Student: The target is a protein-tyrosine-phosphatase from Alcaligenaceae, with this sequence: MGTKVLFVSMGGLCRAPGAAGVLRHMLQEADLSDTISADSAATHNYHLGDAPDGRVQFVCRRRGYDLSDMQVRQITLEDFRDYDVILAMDWENLSYMQQICPRPLHHKLMLLMRFANDYEEATVPDPFYGGLDSFNKMLDYLEDACQGVFEVVSRRTKSYQVA

The starting minibinder is: MSIVALELYKYAEEIEKNTKGLNFKTVKKAMRAIEGILEENGLDDDSARVLDVDIEPDEDGSLEVSATVEKDGEEYEITLTLKKKN

Tutor: Every structure and binding outcome we discuss comes from computation rather than experiment.

Student: What's the likely effect of the binder replacements A12K/E16Y?

Tutor: Likely a large loss in predicted binding. In the binder's first helix, A12 only grazes target R114, while E16 forms a salt bridge with it. The variant has no reliable pose, so I can only infer that removing a negative charge and adding a positive one, along with extra bulk, suits that arginine poorly.

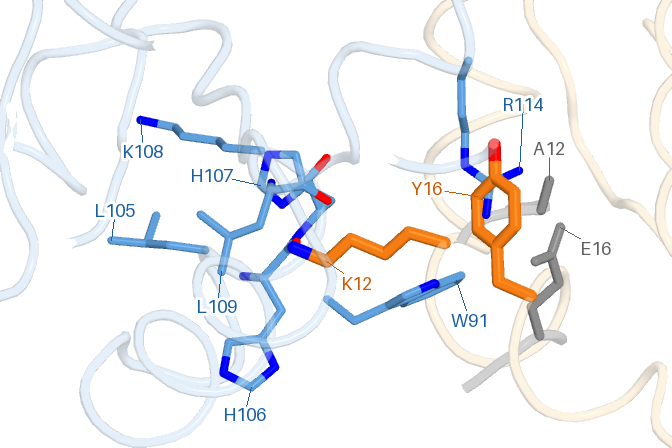
A12K/E16Y laid onto the earlier pose near target W91, H107 and R114, with old side chains gray, new ones orange and target residues blue. Each close-up shows one of several predicted models, with close polar atoms joined by dashes; the text counts only contacts that most of the models share.

Student: Should M1V/A12D/E13L be avoided?

Tutor: Yes, predicted binding drops, so the starting design stays. Binder M1 lies against target F115, G148, E151 and V152, and binder E13 touches target M110 and pairs with R114. Leucine cannot make that polar contact, but with three replacements and an uncertain pose, the cause stays open.

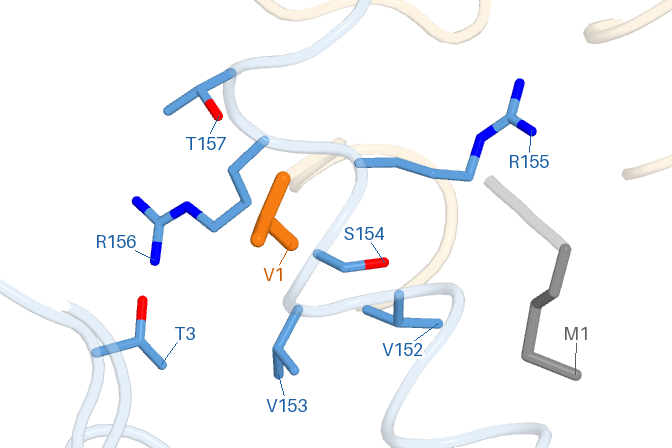
M1V laid onto the earlier pose near target V152, R155 and R156.

Student: By your best estimate, does L6I/R32L strengthen, weaken or preserve binding?

Tutor: It weakens it greatly, by this prediction. Binder L6 sits in a hydrophobic patch of target V85, M110, F115 and V152. Binder R32, in the second helix, hydrogen-bonds to target N117 and the backbone of F115 and A116. No dependable pose emerges, but a leucine side chain cannot form those bonds, and isoleucine's branching may fit the patch less well.

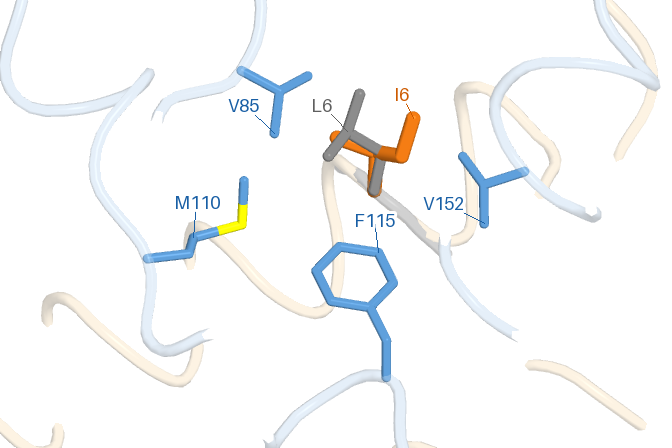
L6I laid onto the earlier pose among target V85, M110, F115 and V152.

Student: True or false: with M1S/K28N, the binder no longer binds as well as the best design so far.

Tutor: False; it is predicted to bind better, and both replacements are kept. Serine gives up methionine's contacts and just brushes target R155. Binder N28 still rests against target R114 but lacks lysine's hydrogen bonds to the backbone of M113, A116 and Y119. The gain may come from resettling, since binder A12, E16 and F24 now lean on target R114, W91 and M113, respectively.

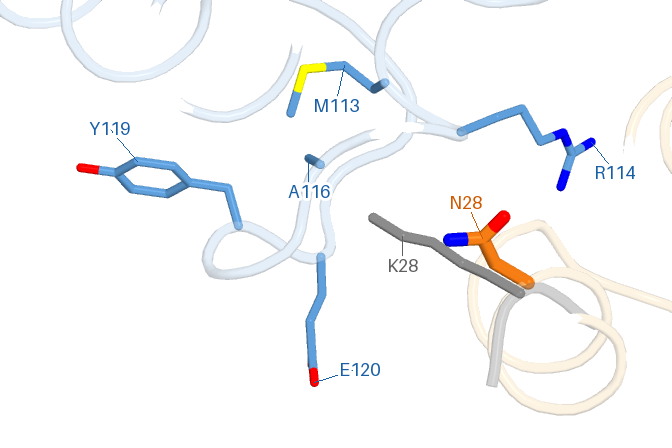
K28N beside target M113, R114, A116 and Y119.

Student: Determine whether binding rises after E13S/F24W.

Tutor: No, it falls in the model. Binder E13 bonds to target R114 and the backbone of L111, while binder F24, in the second helix, nestles among target W91, L111, M113, R114, E121 and A122. Serine may be too short or tryptophan too bulky, though the variant's pose is too uncertain to tell.

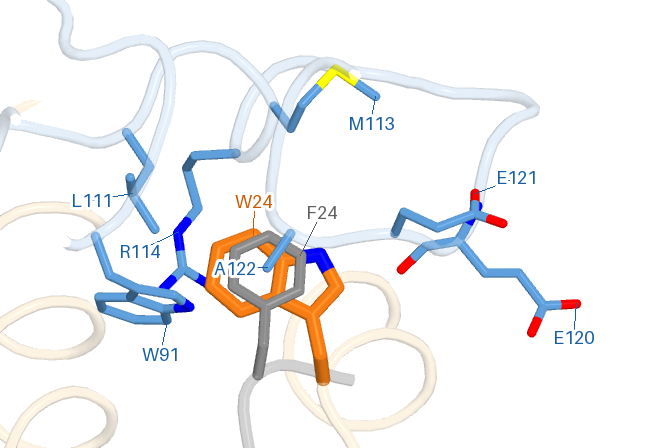
F24W among target W91, L111, M113, R114 and A122.

Student: What would E13D/E16A probably do?

Tutor: It probably causes a large loss in computed binding, with no trustworthy pose. Both binder glutamates form salt bridges with target R114, and E16 also touches target W91. Aspartate keeps the charge but has less reach, and alanine has no polar side chain, so the pair may leave that arginine poorly held.

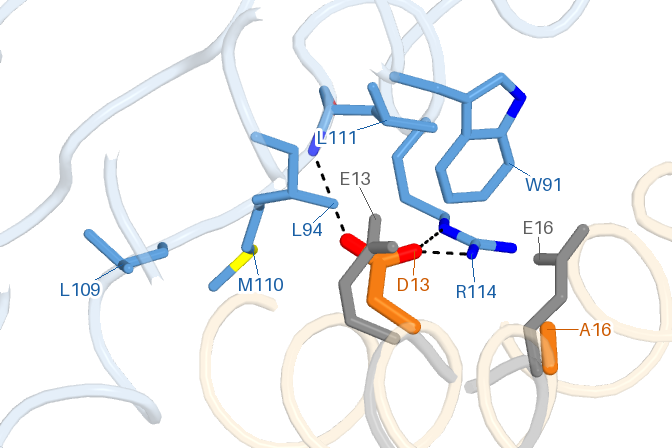
E13D/E16A near target W91, M110, L111 and R114.

Student: Is S2N/I3N something to avoid?

Tutor: No, it boosts predicted binding and is carried forward. In the binder's opening loop, S2 and I3 hardly reach the target. N2 makes no lasting contact, but N3 hydrogen-bonds to the backbone of target V152, a plausible contributor. Binder Y9 also gains contact with V152, and binder K10 takes over from L6 against target M110.

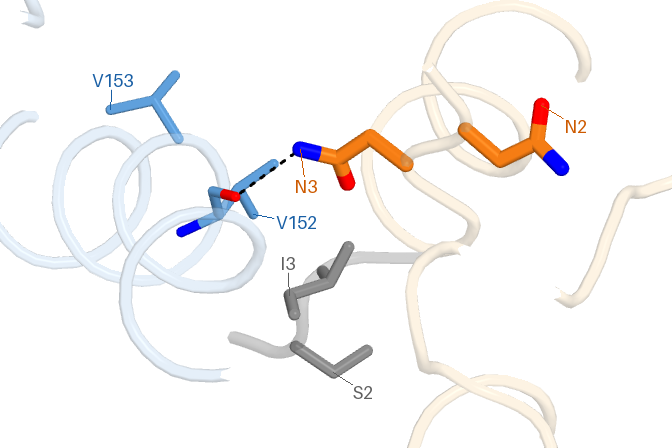
S2N/I3N near target V152 and V153, with the old binder laid onto the new pose.

Student: Would you estimate that F24V/E35Y strengthens, weakens or preserves binding?

Tutor: It weakens it sharply, by the computed estimate. Binder V24 loses the phenyl ring's broad contact and only skims target R114. Binder Y35 lies against target R155, where glutamate makes a salt bridge, and the pose shifts. Valine seems too small for the site, although either replacement could contribute.

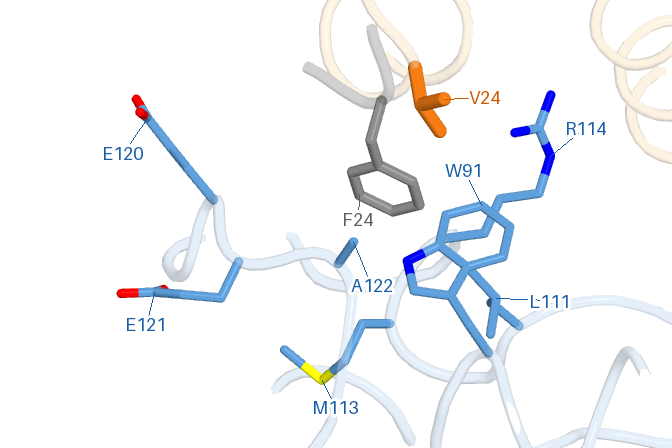
F24V among target L111, M113, R114, E121 and A122.

Student: True or false: E13Q/R32K binds less well than the best design so far.

Tutor: False; modelled binding improves, and we keep both. Binder Q13 stays against target M110, without the salt bridge to R114 or the bond to L111's backbone, so a charge here appears dispensable. Binder K32 retains arginine's hydrogen bonds and adds one to the backbone of target R114. That may help, but neither replacement is tested alone.

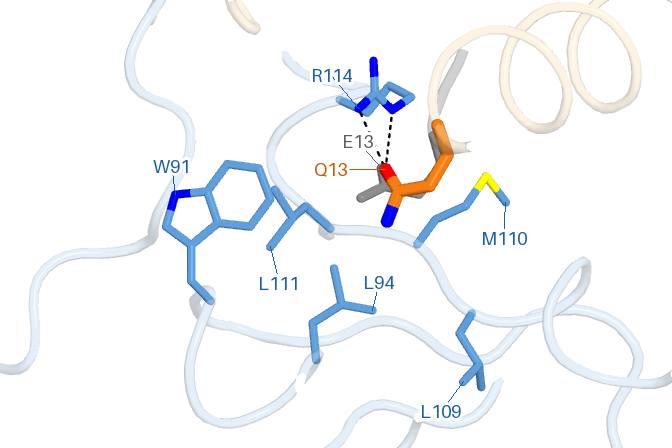
E13Q beside target M110, L111 and R114.

Student: Does binding rise after N3H/N28Q?

Tutor: No, it is predicted to fall steeply. Binder H3 touches target V152 and R155 but loses the backbone hydrogen bond. Binder Q28 contacts target R114 just as asparagine does, yet binder K32 loses its bond to that residue's backbone, and binder F24 leaves target L111. The lost loop bond may matter, or the longer glutamine may displace its neighbors.

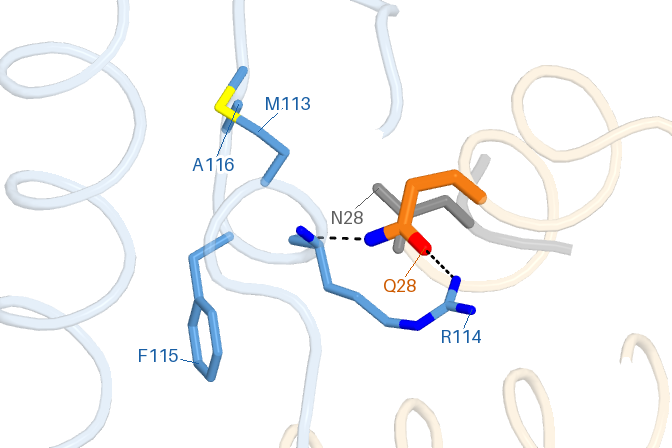
N28Q beside target M113, R114, F115 and A116.

Student: What's the likely effect of K10A/K17Q?

Tutor: Likely a gain in predicted binding, making this the best design so far. Binder A10 keeps contact with target H107 but not M110. Binder K17 scarcely meets target H106, whereas Q17 rests on target W91 and hydrogen-bonds to Q98. A neutral amide seems well suited to that aromatic and polar pair.

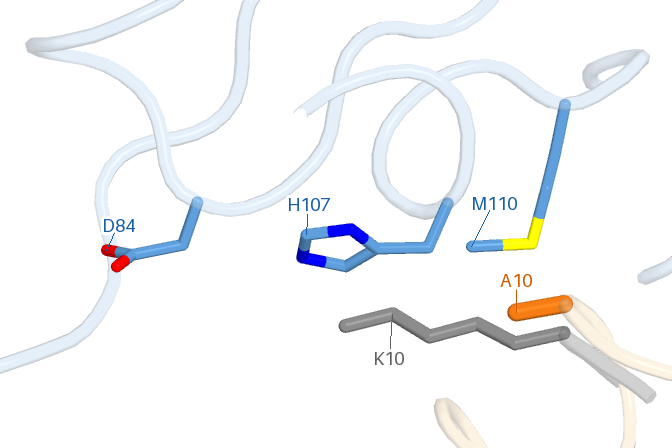
K10A near target D84, H107 and M110.

Student: Should A10K/V27A be avoided?

Tutor: Not necessarily; it is neutral in the prediction, though it isn't adopted. The restored binder lysine regains target M110, and binder position 27 only grazes target R114 either way. This suggests that K17Q matters more than K10A in the previous step, although V27A clouds the comparison.

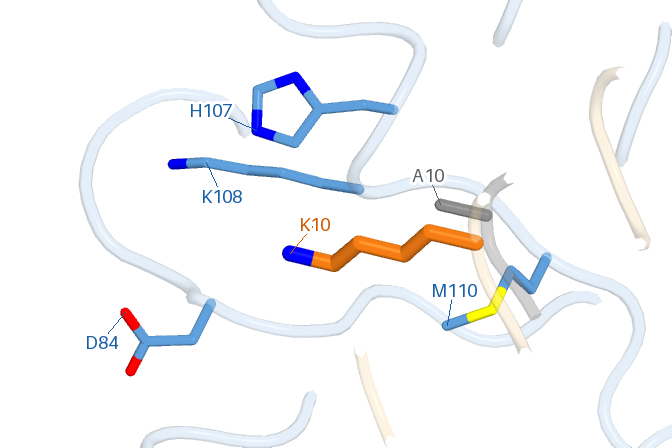
A10K near target D84, H107, K108 and M110.

Student: What's your best estimate for Y9H/Q13H: stronger, weaker or unchanged?

Tutor: Much weaker, as modelled. Binder H9 still meets target F115 and adds a backbone hydrogen bond to R114. Binder H13 keeps contact with target L94, M110 and L111, but lacks the hydrogen bond that Q13 currently makes to target R114. Binder Q17 and F24 also lose packing, so the histidines may disturb how both helices sit.

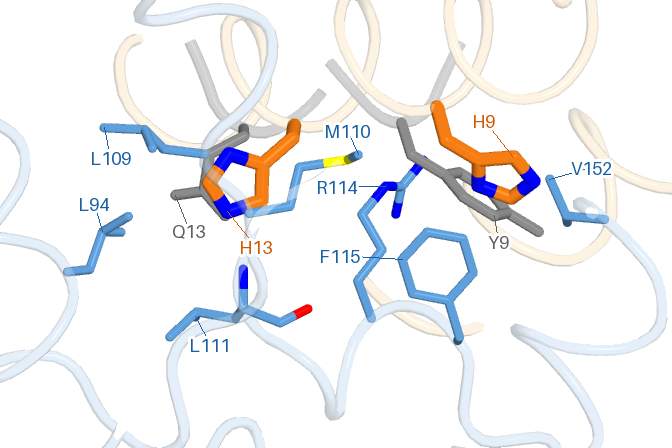
Y9H/Q13H near target L94, M110, R114 and F115.

Student: True or false: with Q13F/E16Y, binding falls short of the best design so far.

Tutor: True, it is expected to bind far less well. Binder Q13 and E16 both make polar contacts with target R114. The variant cannot be placed with confidence, but two aromatic rings might crowd that arginine while removing its partners.

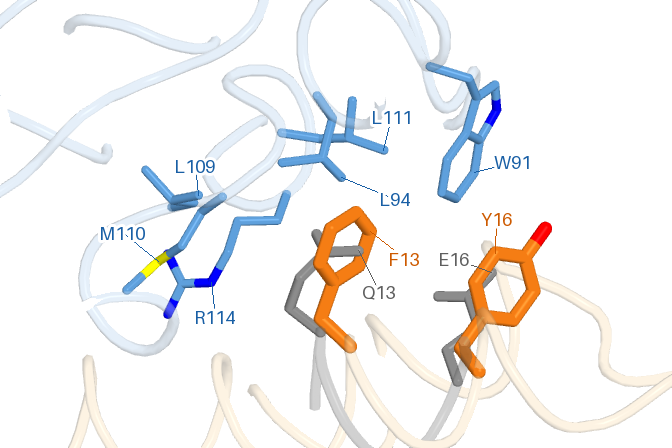
Q13F/E16Y near target W91, L94, M110 and R114.

Student: Determine whether F24L/E35Y raises binding.

Tutor: No, computed binding falls. Of phenylalanine's contacts, binder L24 keeps only target A122, and binder Y35 trades the salt bridge with target R155 for a hydrogen bond and packing. The loss is milder than with F24V/E35Y, which fits leucine filling more space than valine, though the parent designs differ.

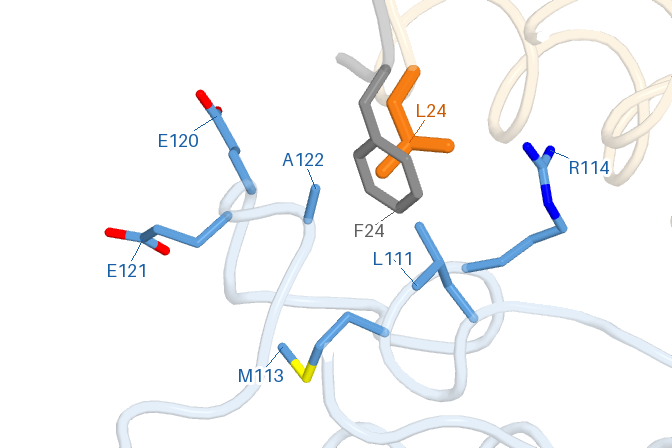
F24L among target L111, M113, R114, E121 and A122.

Student: What effect would you expect from V4P/I15A?

Tutor: A gain in predicted binding, so both are retained. Neither position in the binder's first helix contacts the target steadily, before or after, so direct contacts don't explain it. Proline often suits the start of a helix and might adjust its seating. Elsewhere, binder E16, F24 and M31 gain contact with target W91, E120 and R114, respectively.

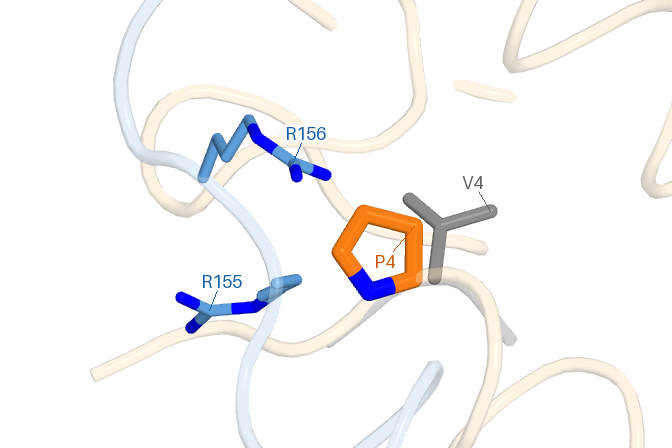
V4P with target R155 and R156.

Student: Should a designer steer clear of G21K/L63V?

Tutor: Yes, modelled binding drops. Binder positions 21, in a loop, and 63, in a strand, make no lasting target contact in either design. The effect may be indirect, perhaps through loop shape or core packing. Binder M31 and K32 lose contacts with target R114 and A116, respectively, although binder D46 picks up target Y160.

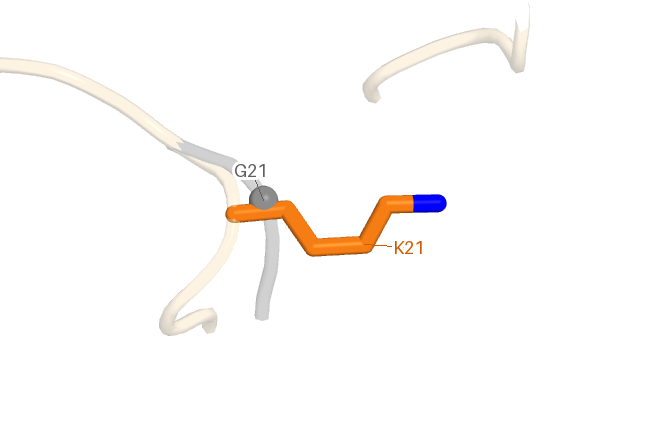
G21K, with no target residue close enough to be drawn.

Student: Could you estimate whether A5L/E16Q/E35Q strengthens, weakens or preserves binding?

Tutor: It strengthens it, by this prediction, and all three are kept. Binder L5 extends alanine's contact with target V152 to R155. Binder Q16 leaves target W91 and swaps the salt bridge with R114 for a hydrogen bond and packing, so this charge also seems dispensable. Binder position 35 is now marginal with either side chain. The credit cannot be divided among the three.

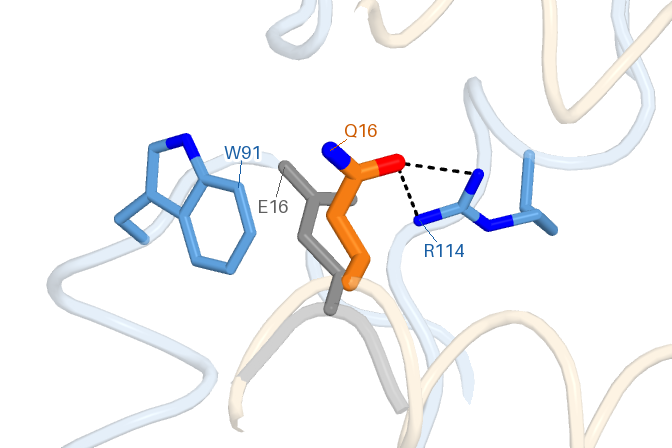
E16Q beside target W91 and R114.

Student: Which design is best overall?

Tutor: The one from that step, which is predicted to bind far better than the start, with a confidently modelled interface. It carries M1S/S2N/I3N/V4P/A5L/K10A/E13Q/I15A/E16Q/K17Q/K28N/R32K/E35Q and reads: SNNPLLELYAYAQEAQQNTKGLNFKTVNKAMKAIQGILEENGLDDDSARVLDVDIEPDEDGSLEVSATVEKDGEEYEITLTLKKKN

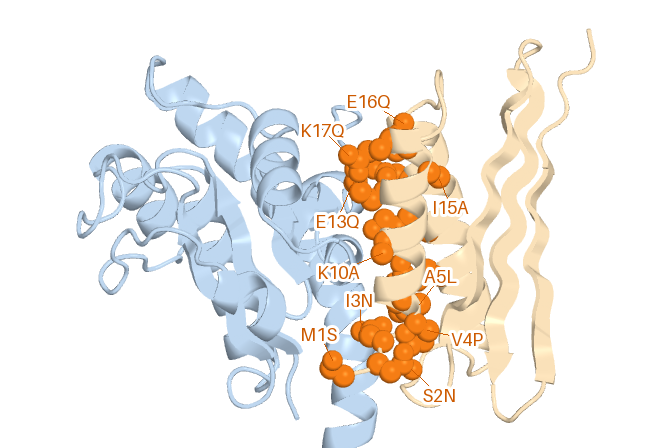
The final complex, with the target pale blue, the binder pale orange and side chains that differ from the start as orange spheres.

Student: What does this target want from a binder?

Tutor: The predictions favor surrounding target R114 and the nearby backbone with polar side chains of suitable length: glutamine at binder positions 13 and 16, asparagine at 28 and lysine at 32. Beside them, binder F24 spans target L111, M113, R114, E121 and A122. Binder L5, L6 and Y9 supply hydrophobic cover for target V85, M110, F115 and V152. At the edges, binder N3 and Q17 hydrogen-bond to target V152 and Q98, while binder K25 and E39 form salt bridges with target E120 and R155.

Because the replacements come in groups, the cautions are tentative. The predictions disfavor designs with rings or shortened side chains at binder positions 13 and 16, with leucine at 13 or 32, or with valine, leucine or tryptophan in place of F24.